# Supplementary Note: Sequential Edits to a Nanobody Against a TusA-Family Sulfurtransferase

The target is a sulfurtransferase TusA family protein from Oceanirhabdus.

Target sequence: MIQVDARGLACPQPIMKARDIIAENPQEFEIIVDTGAPKTNVPRFIKRSGYKVELIEKEDEVTIIARR

Starting binder, a nanobody, with residues numbered sequentially along the chain shown: QVQLVESGGGLVQAGDSLRLSCAASGRTSSVLAMAWFRQAPGKEREFVAAIDSLFGETYYADSVRGRFTISKDNAKNTVNLRMNSLKSEDTAIYYCAASLRYRYDGYYTVEDFAYWGQGTQVTVSS

Structure prediction before any mutation:
Amino acid sequence: MIQVDARGLACPQPIMKARDIIAENPQEFEIIVDTGAPKTNVPRFIKRSGYKVELIEKEDEVTIIARR
Amino acid sequence: QVQLVESGGGLVQAGDSLRLSCAASGRTSSVLAMAWFRQAPGKEREFVAAIDSLFGETYYADSVRGRFTISKDNAKNTVNLRMNSLKSEDTAIYYCAASLRYRYDGYYTVEDFAYWGQGTQVTVSS
């Protein structure tokens, strides 16, 4: 499963990383983001791209799990 | 840590309406979903309704769909449950719960919720 760390990146880099993963048409992947704006923007983008998302927030990071 | 305090329970007649509130405090920004569960005497705690903080999606148990409405006031960090057309089988202790998980399909279980309130009693007499 593809797993990508997008923490510490400025807008729009976390969304661009998710876009790059999705371009490879994976059935599932994980991306880790910070708890600020990426926490809502990245999963919204992934969901709009046709994936079912689950999020787990722990400490100051959010793991987004995407499946189709 | 997240603290949850329920209010609004009481004794009502069948067919009445009642509004429950759950005030959240502490590290509420980490909460991805809030829900109501209920437990009648001698029964297991059961899911009633949930609302997520990402998309505002709401989910209801079949037994309450069309009668109960869950809503969230983000400015006050409160979640409300408006219960209409109450029945005697709605009698239970109602618990507010908060989760650090988001589930796309709304199939939350008790295990998904890390924080719980102390509960508020709702009694519906016929």
């Amino acid at each position: 499963m593809i797993q990508v760390d997008a923490r510490g990146l400025a807008c729009p880099q976390p969304i661009m990383k998710a876009r790059d993963i999705i371009a490879e048409n994976p059935q599932e992947f994980e991306i880790i983001v910070d708890t600020g704006a990426p926490k809502t923007n990245v999963p919204r983008f992934i969901k709009r791209s046709g994936y079912k998302v689950e999020l787990i927030e722990k400490e100051d990071e959010v793991t987004i799990i995407a499946r189709r | 840590q997240v603290q949850l305090v329920e209010s609004g329970g009481g004794l009502v007649q069948a067919g009445d309406s009642l509004r429950l509130s759950c005030a959240a405090s502490g590290r509420t920004s980490s909460v991805l979903a809030m829900a109501w569960f209920r437990q009648a005497p001698g029964k297991e705690r059961e899911f009633v309704a949930a609302i997520d903080s990402l998309f505002g999606e709401t989910y209801y148990a079949d037994s309450v769909r069309g009668r109960f409405t869950i809503s969230k006031d983000n400015a006050k960090n409160t979640v409300n449950l408006r219960m209409n057309s109450l029945k005697s089988e709605d009698t239970a202790i109602y618990y507010c719960a908060a989760s650090l998980r988001y589930r796309y399909d709304g199939y939350y279980t008790v295990e998904d919720f890390a924080y719980w309130g102390q509960g508020t009693q709702v009694t519906v007499s016929s």

All structures and outcomes below are computed, not measured: the effect of each sequence change is inferred from how confidently a model predicts the interface.

## 1. Tyrosine 102 to leucine

The edit is tyrosine 102 to leucine, in CDR3 of the binder. It is likely an improvement, and it enters the incumbent. Tyr102 packs against the target's Val53 and Leu55 and pairs backbone to backbone with Leu55. Leu102 keeps the backbone pairing but loses the side-chain packing. Elsewhere, the binder's Leu54 gains contact with the target's Pro43 and a backbone hydrogen bond to Arg44, and the binder's Phe55 also reaches Pro43. The salt bridge from the binder's Arg103 to the target's Glu54 disappears. One inference is that a smaller side chain at 102 lets CDR2 fit more closely.

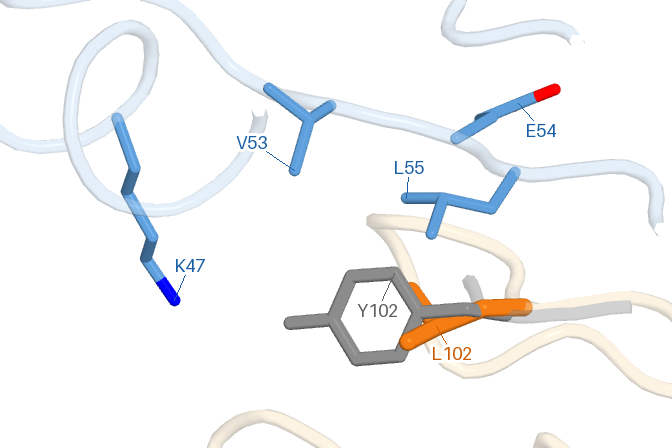
Tyrosine 102 to leucine, with the old side chain in gray, the new one in orange and the target's Lys47, Val53, Glu54 and Leu55 in blue. Dashes in these pictures mark polar contacts in a single prediction; the description keeps to bonds found in a majority of the models.

## 2. Leucine 100 to arginine

The edit is leucine 100 to arginine, also in CDR3. The predicted affinity of this variant, set against the incumbent, comes out ahead, so Arg100 is carried forward. Leu100 contributes a backbone-to-backbone hydrogen bond with the target's Glu57, and Arg100 contributes the same bond. The only recorded gain is nearby, where the binder's Leu102 now packs on the target's Leu55. No salt bridge from the new side chain appears, so the contacts explain the gain only in part. A general attraction between the positive arginine and the acidic Glu57 may contribute.

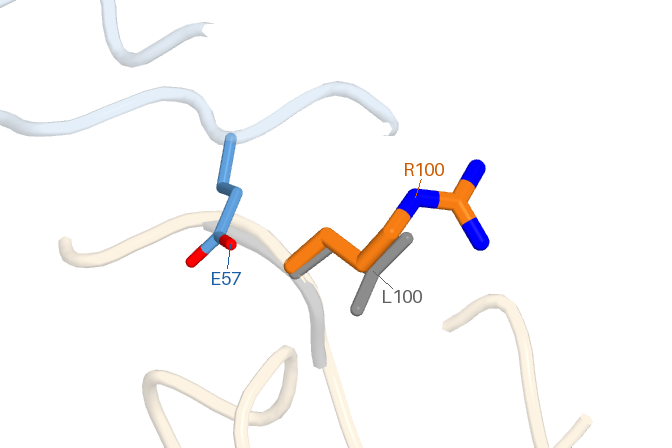
Leucine 100 to arginine, drawn with the target's Glu57.

## 3. Leucine 54 to phenylalanine

The edit is leucine 54 to phenylalanine, in CDR2. Introduced into the incumbent, it is predicted to loosen binding to the target, and Leu54 stays. Leu54 packs on the target's Thr40, Pro43 and Leu55 and makes a backbone hydrogen bond to Arg44. Phe54 keeps all of this and adds packing on Lys39 and Arg44, yet the neighboring Phe55 of the binder loses its contact with the target's Val53. More contact at one position does not bring a better prediction here. The larger ring may crowd a site that suits a smaller side chain.

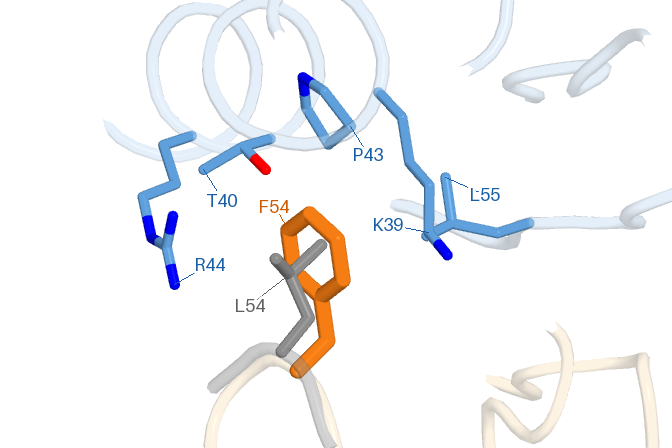
Leucine 54 to phenylalanine, drawn with the target's Lys39, Thr40, Pro43, Arg44 and Leu55.

## 4. Arginine 100 to serine, arginine 101 to glycine, tyrosine 104 to glutamine

Three CDR3 edits arrive together: arginine 100 to serine, arginine 101 to glycine and tyrosine 104 to glutamine. The predicted verdict is a severely impaired binder, and none of the three is kept. In the incumbent, Arg100 pairs through its backbone with the target's Glu57, Arg101 forms a salt bridge with Glu54 and packs on Ile56, and Tyr104 packs on Lys52. The variant has no reliably predicted placement, so its new contacts cannot be read. Together the edits remove two positive charges and an aromatic ring beside a partly acidic surface, which may explain the loss, but the trial cannot say which edit matters most.

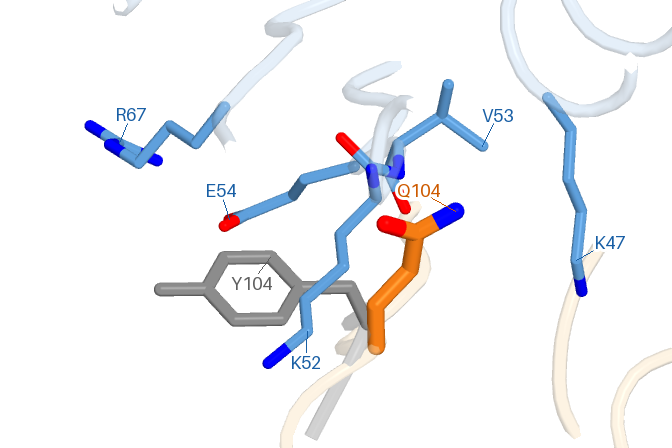
Tyrosine 104 to glutamine, laid onto the earlier design's pose, with the target's Lys47, Lys52, Val53, Glu54 and Arg67.

## 5. Arginine 27 to lysine

The edit is arginine 27 to lysine, in CDR1. As a prediction, it seems not to matter for binding, and the incumbent keeps Arg27. That arginine makes only slight contact with the target's Glu59, and Lys27 has no lasting contact with the target at all. The change preserves the positive charge at a position that contributes little, which probably accounts for the flat result.

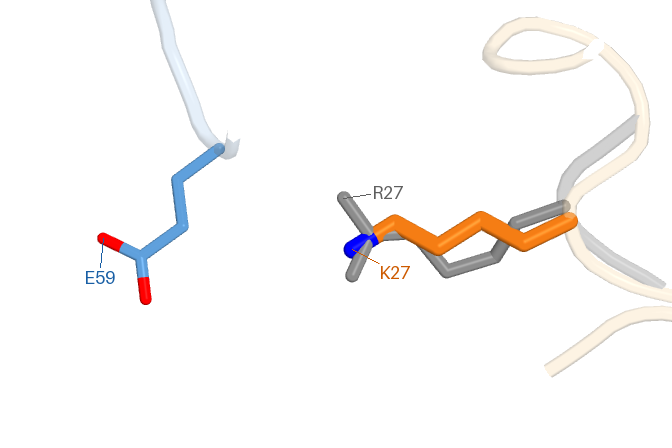
Arginine 27 to lysine, drawn with the target's Glu59.

## 6. Leucine 32 to tyrosine

The edit is leucine 32 to tyrosine, in CDR1. It is likely an improvement, and Tyr32 joins the incumbent. Leu32 packs on the target's Leu55. Tyr32 keeps that contact, also packs on the target's Glu57 and forms a hydrogen bond to it. In exchange, the binder's Leu54 loses its packing on Leu55. A plausible reading is that tyrosine suits this mixed spot because its ring can lie against a greasy residue while its hydroxyl satisfies a charged one.

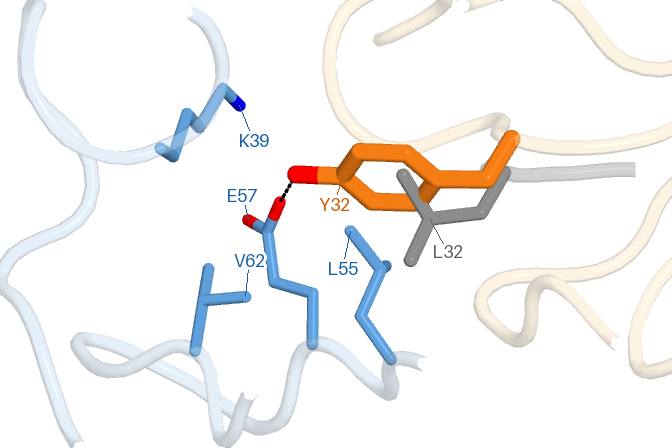
Leucine 32 to tyrosine, drawn with the target's Lys39, Leu55, Glu57 and Val62.

## 7. Tyrosine 32 to leucine, leucine 54 to isoleucine, arginine 101 to isoleucine

This trial combines tyrosine 32 back to leucine in CDR1, leucine 54 to isoleucine in CDR2 and arginine 101 to isoleucine in CDR3. The predicted affinity of the triple variant, set against the incumbent, comes out ahead, and all three edits are carried forward. Leu32 gives up the hydrogen bond to the target's Glu57 but packs on Leu55, Ile56 and Glu57. Ile54 exchanges packing on Thr40 and Pro43 for packing on Lys39 and Leu55, and gains a backbone hydrogen bond to Arg44. Ile101 touches Leu55 and Ile56 only lightly, where Arg101 packs on Ile56. The set as a whole makes the binder's surface greasier opposite Leu55 and Ile56, a likely match, though the credit cannot be divided.

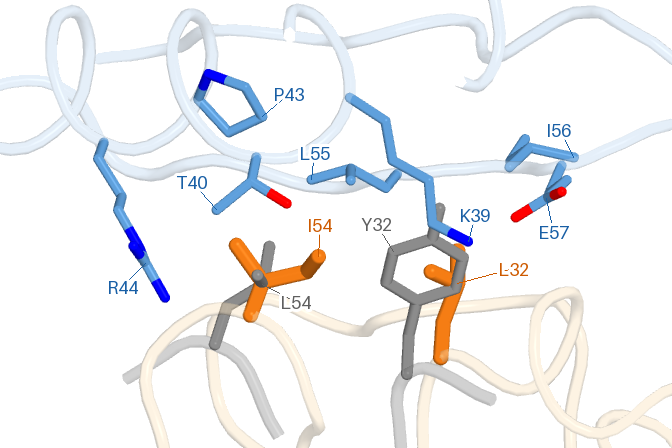
Leucine 54 to isoleucine and tyrosine 32 to leucine, drawn with the target's Lys39, Thr40, Pro43, Arg44, Leu55, Ile56 and Glu57.

## 8. Serine 29 to glycine

The edit is serine 29 to glycine, in CDR1. Introduced into the incumbent, it is predicted to preserve binding to the target at about the same level, and Ser29 remains. The position's one contact is a hydrogen bond from its backbone to the target's Lys39, and Gly29 makes it too. Since the serine side chain has no recorded role, its removal would be expected to cost little.

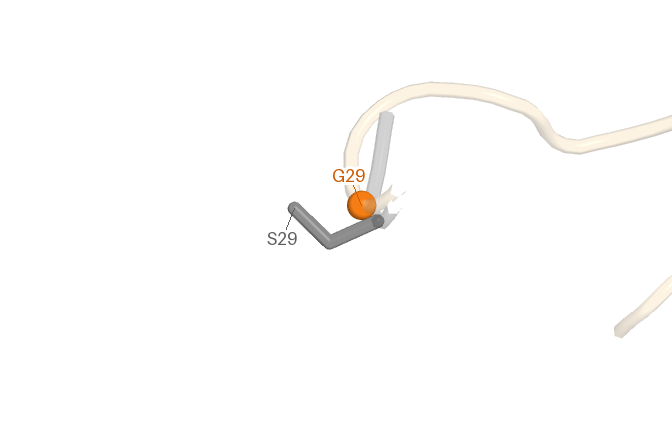
Serine 29 to glycine, where no target residue is close enough to be drawn.

## 9. Phenylalanine 55 to tyrosine, glutamate 57 to valine, leucine 102 to tyrosine

Two CDR2 edits, phenylalanine 55 to tyrosine and glutamate 57 to valine, are joined by leucine 102 to tyrosine in CDR3. The predicted verdict is a severely impaired binder, and the incumbent is unchanged. There, the binder's Phe55 packs on the target's Pro43, Arg44, Lys47 and Val53, its Glu57 forms a salt bridge with Lys47, and its Leu102 packs on Leu55 while pairing with it through the backbone. The variant's pose is too uncertain to give new contacts. Valine cannot replace glutamate's charge opposite Lys47, which may be part of the problem, but the three effects remain entangled.

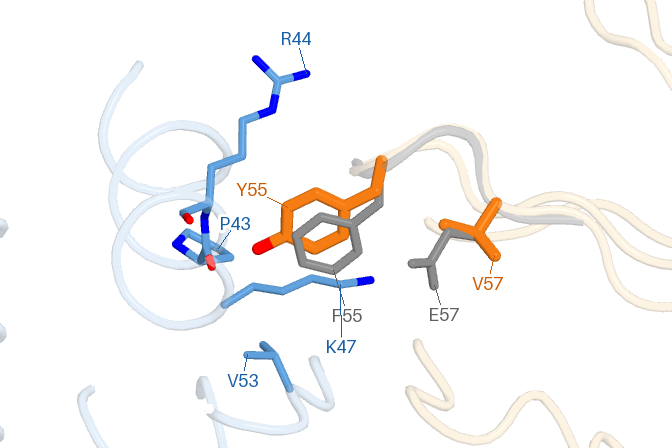
Phenylalanine 55 to tyrosine and glutamate 57 to valine, laid onto the earlier design's pose, with the target's Pro43, Arg44, Lys47 and Val53.

## 10. Leucine 32 to lysine

The edit is leucine 32 to lysine, in CDR1. It seems to hurt binding badly, according to the prediction, and Leu32 stays. Leu32 packs on the target's Leu55, Ile56 and Glu57. With Lys32 the model finds no dependable arrangement of the two proteins. This is a single edit, so the loss belongs to this position. The likely reason is that a charged side chain is a poor partner for Leu55 and Ile56, even with the acidic Glu57 nearby.

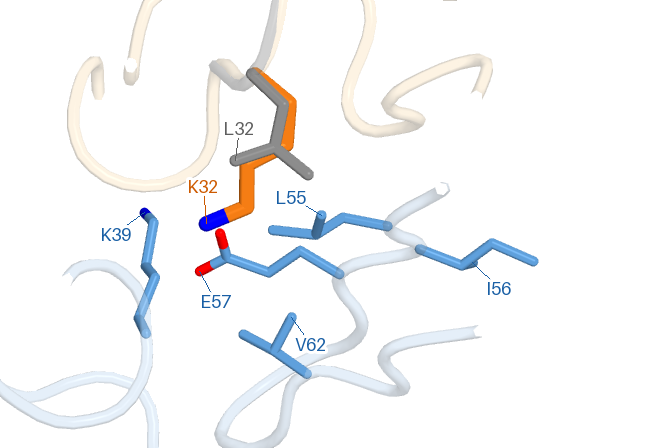
Leucine 32 to lysine, laid onto the earlier design's pose, with the target's Lys39, Leu55, Ile56, Glu57 and Val62.

## 11. Leucine 32 to isoleucine, leucine 102 to phenylalanine, tyrosine 104 to phenylalanine

The edits are leucine 32 to isoleucine in CDR1, with leucine 102 to phenylalanine and tyrosine 104 to phenylalanine in CDR3. The combination is likely a major setback, and none of it is retained. Leu32 packs on the target's Leu55, Ile56 and Glu57, whereas Ile32 packs on Lys39 and Leu55. Phe102 keeps its predecessor's backbone pairing and packing with Leu55 and adds Val53. Phe104 holds Lys52 but loses Tyr104's contact with Glu54. The binder's Ile101 gains firmer packing on Ile56. These modest exchanges do not explain so large a predicted drop, and no single edit can be blamed.

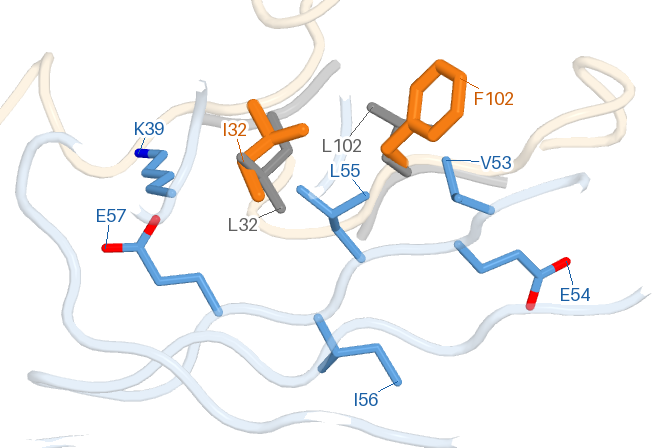
Leucine 32 to isoleucine and leucine 102 to phenylalanine, drawn with the target's Lys39, Val53, Glu54, Leu55, Ile56 and Glu57.

## 12. Leucine 102 to valine, tyrosine 104 to valine

Two CDR3 edits come together: leucine 102 to valine and tyrosine 104 to valine. The predicted affinity of the double variant, set against the incumbent, comes out ahead, and both valines are carried forward. Val102 retains the backbone pairing and the packing with the target's Leu55, and Val104 retains Tyr104's contacts with Lys52 and Glu54. Around them, the binder's Leu32 gains Lys39, Phe55 gains Leu55 and Ile101 packs on Ile56, while Ile54 loses Lys39. Compact, greasy side chains may keep the essential contacts while letting neighboring residues settle closer. The two edits' shares are not separable.

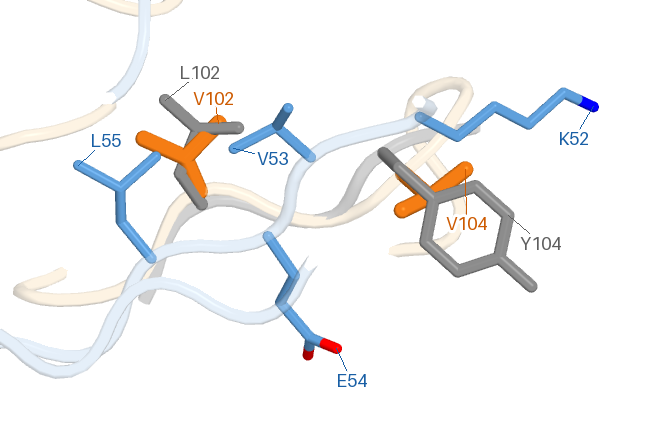
Tyrosine 104 to valine and leucine 102 to valine, drawn with the target's Lys52, Val53, Glu54 and Leu55.

## 13. Serine 29 to alanine, glutamate 57 to lysine, isoleucine 101 to phenylalanine

One edit falls in each loop: serine 29 to alanine in CDR1, glutamate 57 to lysine in CDR2 and isoleucine 101 to phenylalanine in CDR3. Introduced into the incumbent, the set is predicted to loosen binding to the target drastically, and it is dropped. Ser29 offers a backbone hydrogen bond to the target's Lys39, the binder's Glu57 a salt bridge with Lys47, and Ile101 packing on Ile56. No trustworthy pose emerges for the variant. Placing lysine opposite Lys47 replaces attraction with repulsion, a probable contributor, although the other two edits are not cleared.

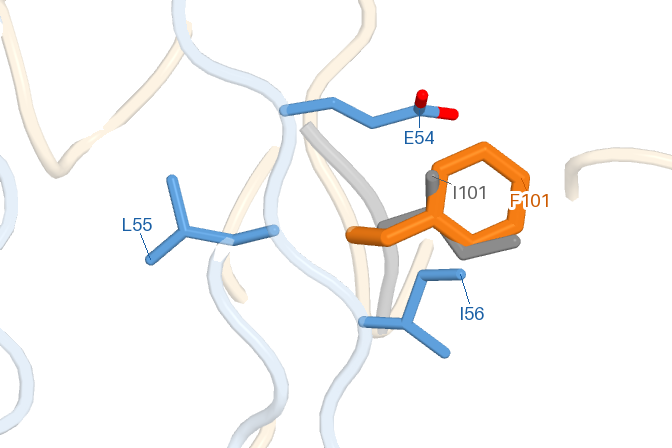
Isoleucine 101 to phenylalanine, laid onto the earlier design's pose, with the target's Glu54, Leu55 and Ile56.

## 14. Serine 29 to glycine, on the newer incumbent

Serine 29 to glycine returns, now alongside Val102 and Val104. The predicted verdict is an equivalent binder, and Ser29 is kept. The backbone hydrogen bond to the target's Lys39 is again present with either residue, and the binder's Ser30 picks up packing on Glu57. As before, the contact that matters at 29 seems to need no side chain.

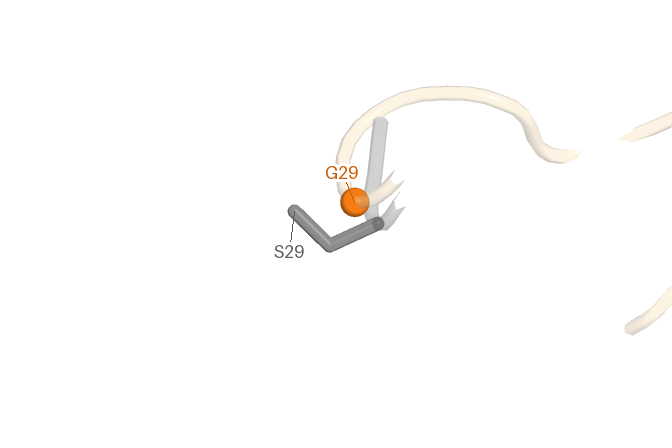
Serine 29 to glycine in the newer incumbent, where no target residue is close enough to be drawn.

## 15. Valine 104 to threonine

The edit is valine 104 to threonine, in CDR3. It seems to hurt binding severely, according to the prediction, and Val104 stays. Val104 packs on the target's Lys52 and Glu54. Thr104 packs instead on Lys47 and Val53, pairs with Val53 through the backbone and adds a side-chain hydrogen bond to that residue's backbone. Meanwhile the binder's Asp105 loses its salt bridge with Lys52. Threonine is close to valine in size but more polar, so the extra hydrogen bonds may not repay the disturbed contacts.

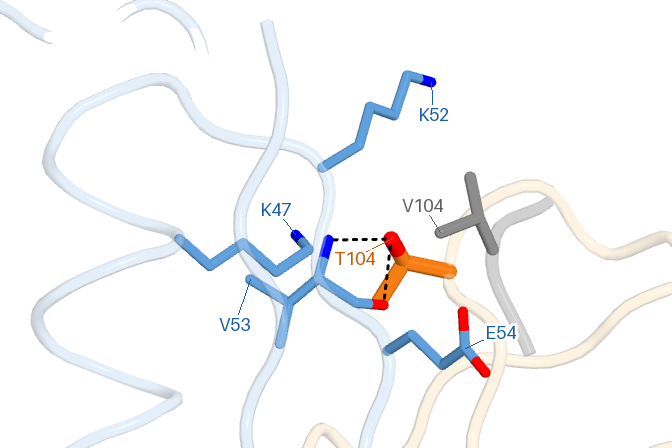
Valine 104 to threonine, drawn with the target's Lys47, Lys52, Val53 and Glu54.

## 16. Serine 30 to aspartate, arginine 100 to threonine, isoleucine 101 to aspartate

The edits are serine 30 to aspartate in CDR1, with arginine 100 to threonine and isoleucine 101 to aspartate in CDR3. Together they are likely a major setback, and the incumbent stands. Ser30 only grazes the target's Glu57, Arg100 pairs with Glu57 through the backbone, and Ile101 packs on Ile56. The variant's placement cannot be predicted with confidence. Two new negative charges and one lost positive charge near Glu54 and Glu57 suggest repulsion, but the trial does not separate the edits.

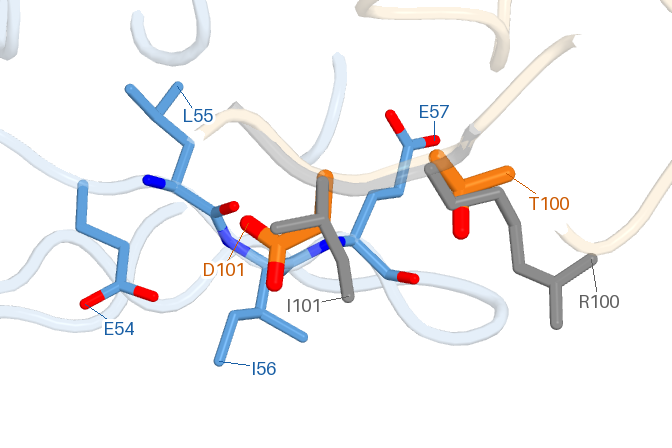
Isoleucine 101 to aspartate and arginine 100 to threonine, laid onto the earlier design's pose, with the target's Glu54, Leu55, Ile56 and Glu57.

## Final design

The overall best is the design from trial 12, predicted to be far better than the start. It differs from the start by Ile54, Arg100, Ile101, Val102 and Val104.

Final binder: QVQLVESGGGLVQAGDSLRLSCAASGRTSSVLAMAWFRQAPGKEREFVAAIDSIFGETYYADSVRGRFTISKDNAKNTVNLRMNSLKSEDTAIYYCAASRIVRVDGYYTVEDFAYWGQGTQVTVSS

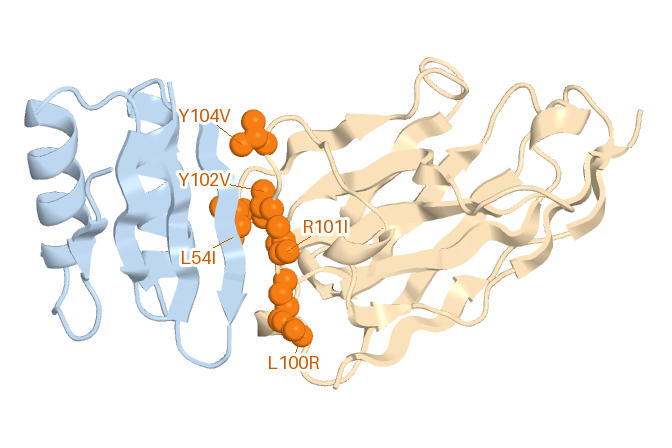
The whole final complex, with the target in pale blue, the binder in pale orange and the side chains that differ from the start as orange spheres.

## What this target wants from a binder

The predictions favor a compact, greasy center facing the target's Leu55 and Ile56, ringed by matched charges. At 32, leucine serves well and tyrosine is workable, but lysine alone is ruinous. At 54, leucine and isoleucine both appear in improved designs, while phenylalanine is worse. At 102, leucine improves on tyrosine, and valine belongs to the best design; aromatic replacements there also appear in failed combinations. Isoleucine at 101 is part of the best design, whereas glycine, phenylalanine and aspartate occur only in failed sets.

Position 104 favors valine within the best pair, and threonine alone is sharply worse. Phe55 covers Pro43, Arg44, Lys47, Val53 and Leu55; its one replacement, tyrosine, is tested only in a failed group.

Charge should complement the target. The binder's Glu57 faces Lys47, and both valine and lysine there appear in failed combinations. Arg103 pairs with the target's Glu54 and Asp105 with Lys52; neither is edited directly, so keeping them is a cautious choice. Arginine at 100 is favored over leucine, while its backbone pairs with the target's Glu57.

Positions 27 and 29 are forgiving of the single edits tried, lysine and glycine respectively. The main things to avoid are a charge at 32, extra bulk at 54, polarity at 104 and, more tentatively, like charges facing Lys47 or the acidic Glu54 and Glu57.